Researcher: The target is an eCIS core domain-containing protein from Rhodobacterales: MALKPEEVKAQVEATKGKKAKRKKLKTAPEGTTEKKLPGDLRKGLEAHFGGNLGKVRVHVGGNAKDVCKELKAKAFTVGNNIYLMKPALAKDTGLLAHELTHVLQQGKGKMPKAKDGVALTSK

The starting binder is a nanobody: QVQLVESGGGLVRTGGSLRLSCAASGSDLSDYAFKWYRQAPGLQREWIATITPDYKVYYASSVEGRFTGSRENEETVYLYLNNLEPEDTAVYYCEVSRAFSPEGYWGQGTQVTVSS

Backbone model:
């Protein structure tokens, strides 16, 4: 399903005022398969945020499920990387838009670099 | 401080064309995005287009194919309005902000009026 830029704006605004929780990881994410953001979602987010999101990676597999269980979350972010509990979530454009908002909040107006050991989770 | 001036509005007939300009002054805007919005009387402001620092252009579905955004340099963008209809009548606004920042600078707007 393709997201229009105006739909992305609505999703991001619905999360306004909600804060991601910062959690220190006990287990580093490993062995995942990297994917780029789905193209239509990327276009909508870039239109909204006004910047290039080409460095964002979506991770499935490996120990991502176990780390999600540790965090009691369906997904989490570390720097530019979004990790998903299940591969099917890679098609959930609402979840990805929400997690991308967390990435950008962490970056304080700049695209964040990957950081070891600290994750942001959705509520 | 960034100051923005929109220009190029006016009265045109249905099917006509206009070029709107947005010029920013006094700052290095290399990491800034420009956005175009419009607002018709009694309606909410509508996002039209985003022009990124790397010169990519994204459009709202309502204008895609008829409007073209372009960026001449770090300080100046255009919006080419083609095949205008009365429903395109609005004040057109430009906003400039750093990429990924929610805070930006706005111009005063330029009126576009499309007659039948």
């Amino acid at each position: 399903m393709a997201l229009k830029p105006e739909e992305v704006k609505a999703q991001v605004e619905a999360t306004k005022g909600k804060k991601a929780k910062r959690k220190k990881l006990k287990t580093a994410p490993e062995g995942t398969t990297e994917k780029k953001l789905p193209g239509d979602l990327r276009k909508g987010l870039e239109a909204h945020f006004g910047g290039n999101l080409g460095k964002v990676r979506v991770h499935v597999g490996g120990n991502a499920k176990d780390v999600c269980k540790e965090l009691k979350a369906k997904a989490f972010t570390v720097g530019n990387n979004i990790y998903l509990m299940k591969p099917a979530l890679a098609k959930d454009t609402g979840l990805l838009a929400h997690e991308l908002t967390h990435v950008l909040q962490q970056g304080k107006g700049k695209m964040p670099k990957a950081k070891d050991g600290v994750a942001l989770t959705s509520k | 401080q960034v100051q923005l001036v929109e220009s190029g509005g006016g009265l045109v007939r249905t099917g006509g064309s206009l070029r709107l300009s947005c010029a920013a002054s006094g700052s290095d805007l290399s990491d800034y995005a420009f956005k175009w919005y419009r607002q018709a009387p009694g309606l909410q402001r509508e996002w039209i287009a985003t022009i990124t620092p790397d010169y990519k252009v994204y459009y709202a579905s309502s204008v895609e194919g008829r409007f073209t955004g372009s960026r001449e340099n770090e300080e100046t963008v255009y919006l080419y309005l083609n095949n205008l209809e009365p429903e395109d009548t609005a004040v057109y606004y430009c906003e400039v902000s750093r990429a990924f920042s929610p805070e930006g600078y706005w111009g005063q707007g330029t009126q576009v009026t499309v007659s039948s």

Where do they meet?

Modeller: At a helical stretch of the target around Lys43 to Phe49, the loop following it, and nearby patches around Pro5 and Gly109. Numbering runs sequentially along each chain, without an antibody scheme. All structures and effects of substitutions here are inferred from computed models, not measured. Each round is compared with the parent, the best design so far.

Researcher: Is the binder improved by glutamate in place of Tyr58, in CDR2?

Modeller: It appears not; predicted binding worsens sharply. The tyrosine lies against target Lys43, Glu46 and Ala47 and hydrogen-bonds to Glu46. The variant has no reliable placement, perhaps because this parent depends on those ring contacts.

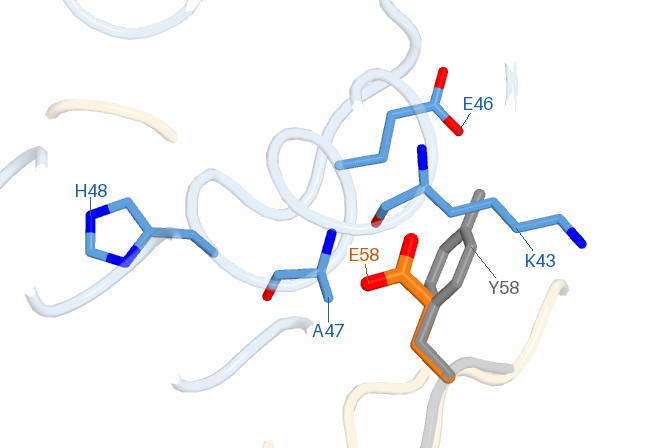
Glutamate at 58 (orange) overlaid on the parent's tyrosine (gray), with target Lys43, Glu46 and Ala47 (blue). These views use one predicted model apiece and draw its polar contacts as dashes; the text counts only contacts that most of the models share.

Researcher: Does arginine in place of Lys56, also in CDR2, tend to improve or spoil binding?

Modeller: Here it is predicted to spoil it. Like lysine, arginine sits near the target's positive Arg42, but it adds a salt bridge to Glu46 and a hydrogen bond to the Gly51 backbone. Those gains don't explain the decline.

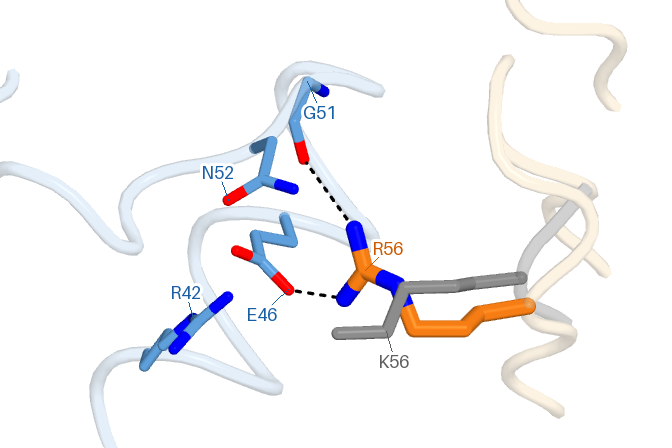
Arginine replacing Lys56, with target Arg42, Glu46 and Gly51.

Researcher: Should I expect valine in place of CDR2's Thr50 to leave binding intact, or change it?

Modeller: Expect a large change for the worse. Threonine touches target Ala47 and hydrogen-bonds to its backbone. Valine is similar in shape but lacks the hydroxyl, which probably explains why the model finds no settled complex.

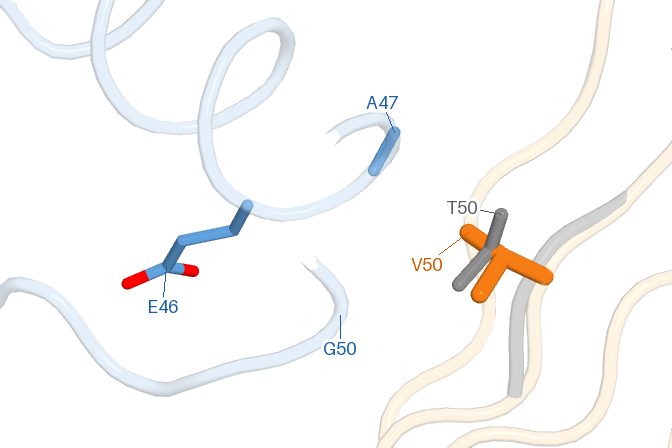
Valine at 50 overlaid on the parent's pose, near target Ala47.

Researcher: Do phenylalanine in place of Tyr58 and lysine in place of Tyr59 make it bind better?

Modeller: No, predicted binding is far worse, with no dependable pose. Phenylalanine cannot make the hydrogen bond to target Glu46, while Tyr59 only grazed target Pro5. Either substitution could be responsible.

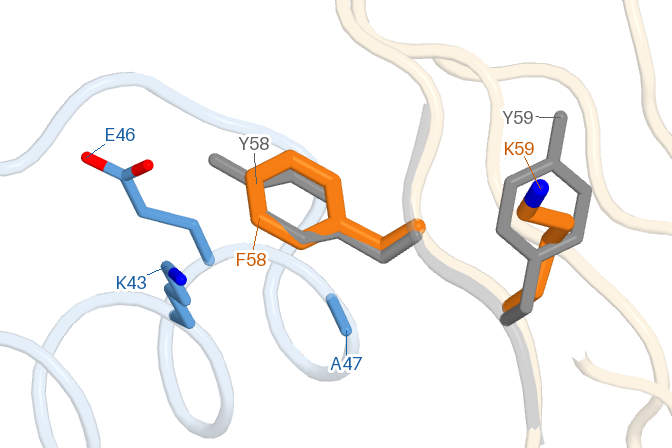
Phenylalanine at 58 and lysine at 59 overlaid on the parent's pose, with target Lys43, Glu46 and Ala47.

Researcher: Say whether phenylalanine in place of Ala33, in CDR1, hurts or helps.

Modeller: It hurts badly in the prediction. Alanine's methyl rests on target Gly50, and the variant finds no clear pose. There is probably no room for a ring so near the target's backbone.

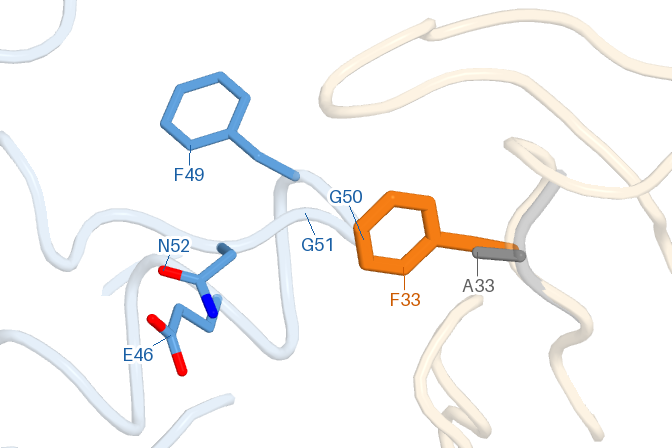
Phenylalanine at 33 overlaid on the parent's pose, by target Phe49 and Gly50.

Researcher: Is the binder improved by serine in place of its Gly104, in CDR3?

Modeller: It appears not; modelled binding worsens and the pose becomes uncertain. This glycine has no consistent contact with the target, so contacts offer no explanation. The loop may need its backbone freedom.

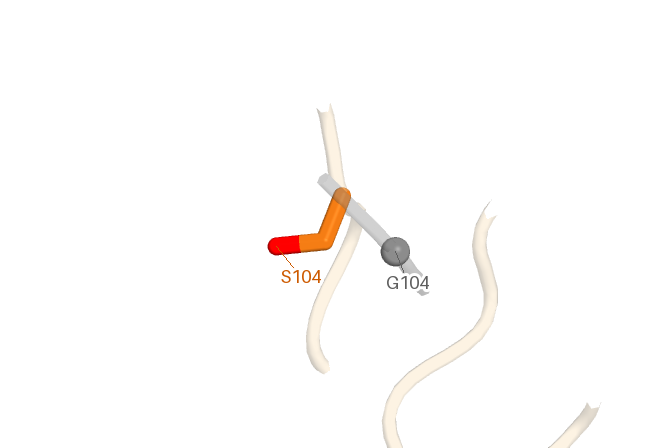
Serine replacing binder Gly104, with no target residue close enough to draw.

Researcher: Do phenylalanine in place of CDR1's Leu29 and glycine in place of CDR3's Phe100 improve or spoil binding?

Modeller: They are predicted to spoil it severely, leaving no credible pose. Leu29 makes no lasting contact. Phe100 forms a backbone hydrogen bond with target Phe49 and nestles among Phe49, Gly51, Leu53, Leu104 and Gly109 to Met111. Losing that ring is the likelier cause, though this round cannot separate the two.

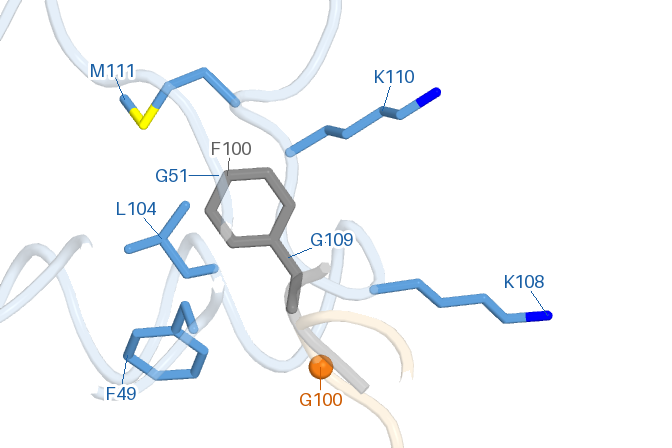
Glycine replacing Phe100, with target Phe49, Leu104 and Gly109.

Researcher: Should I expect valine in place of Tyr58 to leave binding intact?

Modeller: Expect a change for the worse, and an uncertain pose. Valine is short and cannot hydrogen-bond to target Glu46, so it presumably covers less of the helix than this parent needs.

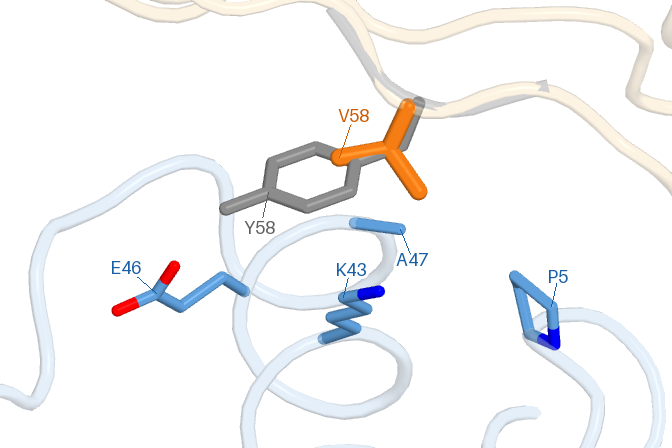
Valine at 58 overlaid on the parent's pose, with target Lys43, Glu46 and Ala47.

Researcher: Do histidine in place of CDR2's Thr52 and tryptophan in place of Phe100 make it bind better?

Modeller: No, computed binding is far worse, with no trustworthy placement. Thr52 lies against target Gly50, and Phe100 fills the hollow by target Phe49. Both replacements are larger, so either might crowd the site.

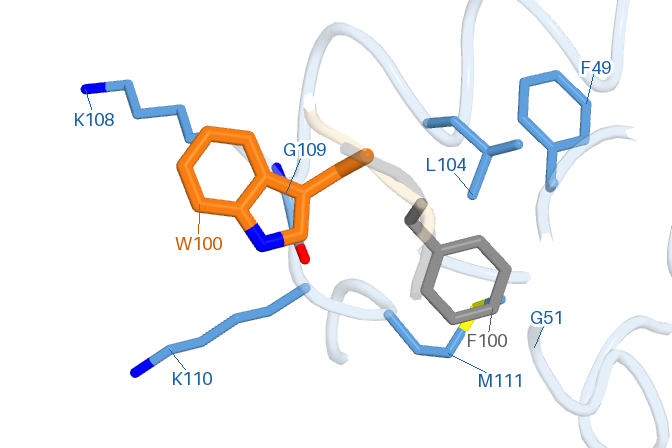
Tryptophan at 100 overlaid on the parent's pose, with target Phe49, Leu104 and Gly109.

Researcher: Say whether arginine in place of Ala33, with threonine in place of Lys56, hurts or helps.

Modeller: It hurts greatly in the model, which yields no firm pose. Threonine removes a like charge near target Arg42, but arginine puts bulk against target Gly50. Crowding would fit the phenylalanine result at 33, although neither substitution is isolated here.

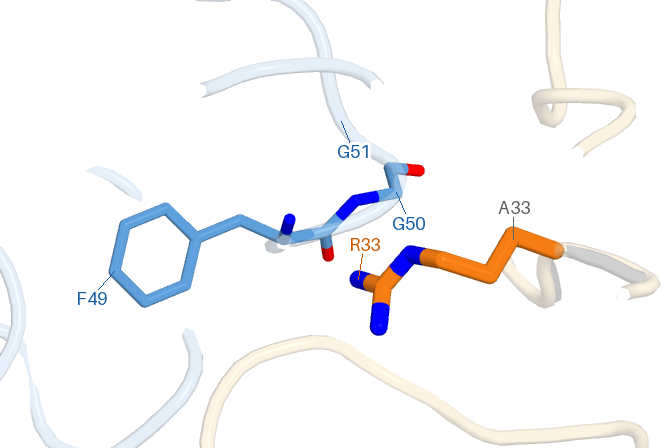
Arginine at 33 overlaid on the parent's pose, with target Phe49, Gly50 and Gly51.

Researcher: Is the binder improved by arginine in place of Lys56 with isoleucine in place of Ala99, in CDR3?

Modeller: It appears so; predicted binding improves, and this becomes the parent. Arginine again forms a salt bridge with target Glu46 while staying near Arg42. Alanine only brushed the target, whereas isoleucine lies against Gly50 and Gly51. Since arginine alone did worse, isoleucine probably supplies the gain, alone or in cooperation with it, by covering backbone that the glycines leave exposed.

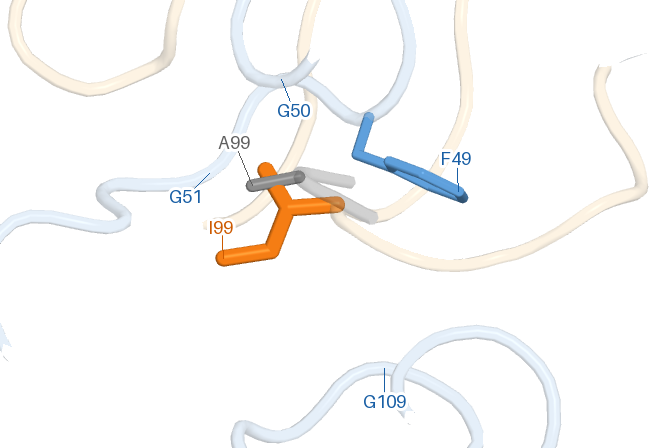
Isoleucine replacing Ala99, with target Gly50, Gly51 and Gly109.

Researcher: Does tyrosine in place of Lys35, in CDR1, tend to improve or spoil binding?

Modeller: It is predicted to spoil it badly, with no settled pose. Although near the target's positive Lys9, the lysine touches His48 and hydrogen-bonds to its backbone. A rigid ring probably cannot reproduce that bond in the same space.

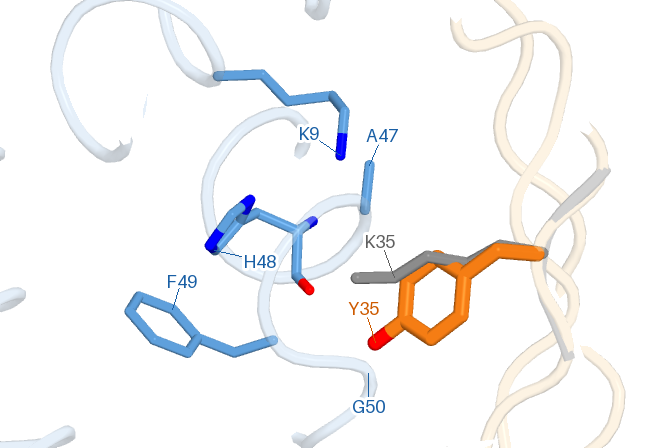
Tyrosine at 35 overlaid on the parent's pose, with target Lys9 and His48.

Researcher: Should I expect histidine in place of Arg56 and tryptophan in place of Phe100 to change binding?

Modeller: Yes, for the worse, by prediction. Histidine loses the salt bridge to target Glu46 and makes no steady replacement. Tryptophan keeps the backbone bond to target Phe49, trading Lys110 and Met111 for Asn52 and Lys108. Binder Trp47 and Pro102 also gain contacts, with target Glu6 and Gln105. The larger ring can apparently fit, but the cost can't be assigned to one substitution.

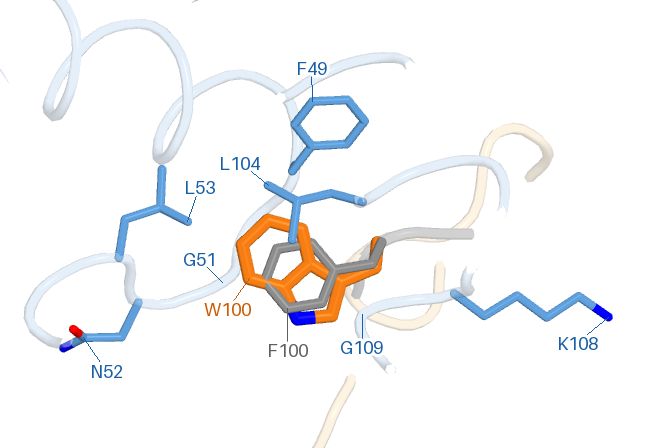
Tryptophan replacing Phe100, with target Phe49, Asn52, Leu104 and Lys108.

Researcher: Do leucine in place of Thr52 and glutamine in place of Asp54, both in CDR2, make it bind better?

Modeller: No, modelled binding falls steeply and the placement is unreliable. Thr52 rests on target Gly50, while Asp54 only skims target Asn52 in this parent. Both pairs that enlarge position 52 fare badly, which suggests tight space without proving it.

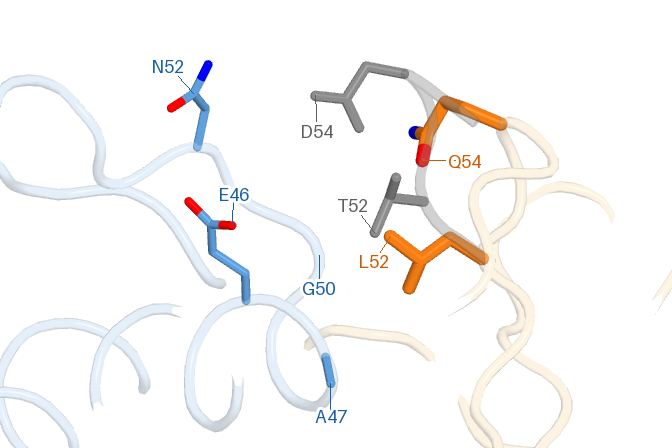
Leucine at 52 and glutamine at 54, with target Gly50 and Asn52.

Researcher: Say whether asparagine in place of Pro53, in CDR2, hurts or helps.

Modeller: It helps predicted binding, and is carried forward. Proline hardly reached target Gly50, whereas the new residue makes a backbone-to-backbone hydrogen bond with it. Proline has no backbone NH to donate, so the benefit probably comes from the main chain. Binder Asp54 also regains a hydrogen bond to target Asn52, and binder Trp47 touches target Glu6.

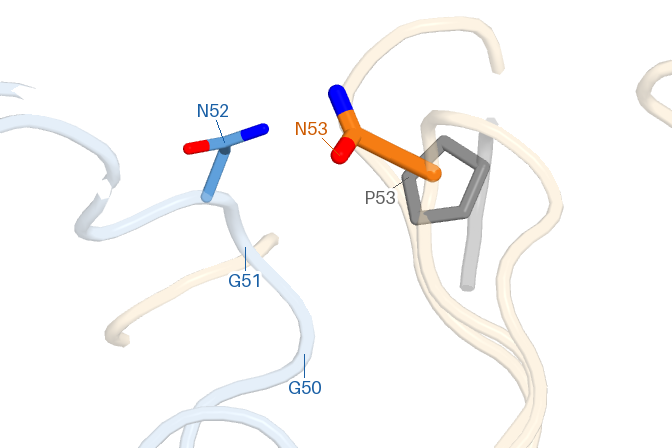
Asparagine replacing Pro53, with target Gly50, Gly51 and Asn52.

Researcher: Is the binder improved by glutamate in place of Tyr58 with phenylalanine in place of Tyr59?

Modeller: It appears not; predicted binding hardly changes, and the parent stays. Glutamate keeps contact with target Lys43, loses Ala47 and the hydrogen bond, and sits near the like-charged Glu46. Position 59 still just grazes target Pro5. Glutamate was very costly earlier, so the added contacts elsewhere may now make the tyrosine dispensable, or phenylalanine may compensate.

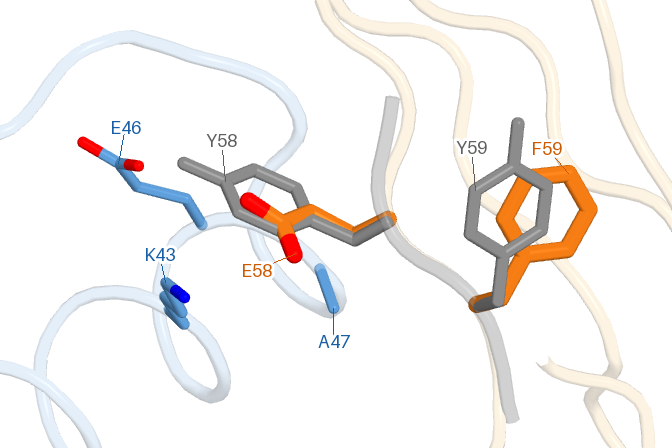
Glutamate at 58 and phenylalanine at 59, with target Lys43, Glu46 and Ala47.

Researcher: Do serine in place of Thr50 and threonine in place of Ile99 improve or spoil binding?

Modeller: They are predicted to spoil it. Serine preserves both interactions with target Ala47. Threonine still touches target Gly50 and Gly51, but loses the contact and backbone hydrogen bond that isoleucine makes with Gly109 in this parent. Binder Phe100 also loses target Lys110. That points toward position 99, though serine isn't tested alone.

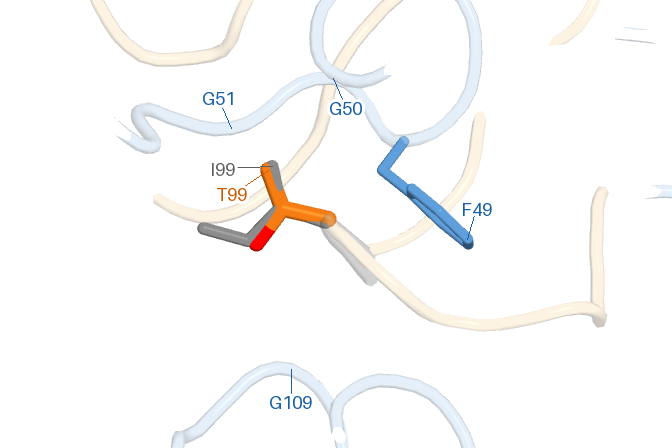
Threonine replacing Ile99, with target Gly50, Gly51 and Gly109.

Researcher: Should I expect valine in place of Phe100 to leave binding intact?

Modeller: Expect a change for the worse. Valine keeps only target Leu104 among the ring's partners, and the backbone bond to Phe49 disappears. It is hydrophobic, but apparently too short to fill the hollow.

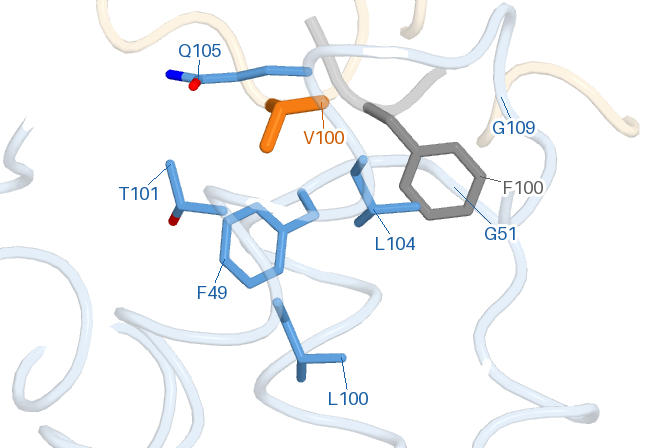
Valine replacing binder Phe100, with target Phe49, Leu104 and Gly109.

Researcher: Which design is best overall?

Modeller: The one carrying Asn53, Arg56 and Ile99: QVQLVESGGGLVRTGGSLRLSCAASGSDLSDYAFKWYRQAPGLQREWIATITNDYRVYYASSVEGRFTGSRENEETVYLYLNNLEPEDTAVYYCEVSRIFSPEGYWGQGTQVTVSS

It is predicted to bind far better than the start, with moderate confidence in the modelled interface.

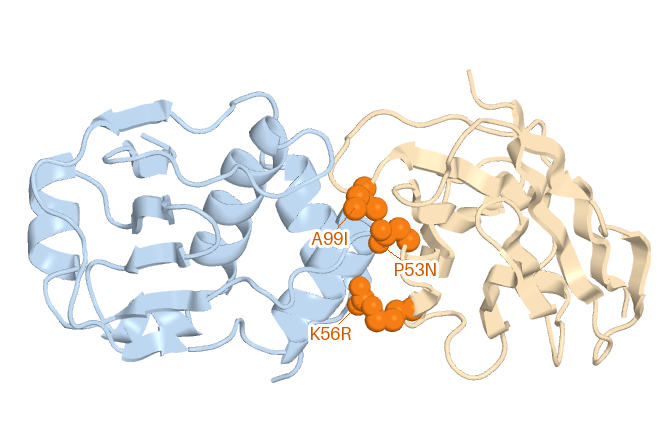
The final complex, target pale blue and binder pale orange, with side chains that differ from the start as orange spheres.

Researcher: What does this target want from a binder?

Modeller: The predictions favor close contact with its exposed backbone from Ala47 to Gly51. On the binder, that means lysine at 35 and a small hydroxyl side chain at 50 for hydrogen bonds, a residue at 53 whose backbone can bond to target Gly50, and small side chains at 33 and probably 52. In CDR3 they favor isoleucine at 99, spanning the target's glycines, and phenylalanine at 100, filling the hollow by target Phe49 and Leu104.

Binder Arg56 and Tyr58 engage target Glu46, but their value depends on context: arginine is favored only alongside Ile99, and tyrosine matters most clearly in the starting design. The predictions argue against bulk facing target Gly50, a ring at 35, losing the hydroxyl at 50, proline at 53, shrinking position 100, and replacing binder Gly104 with serine.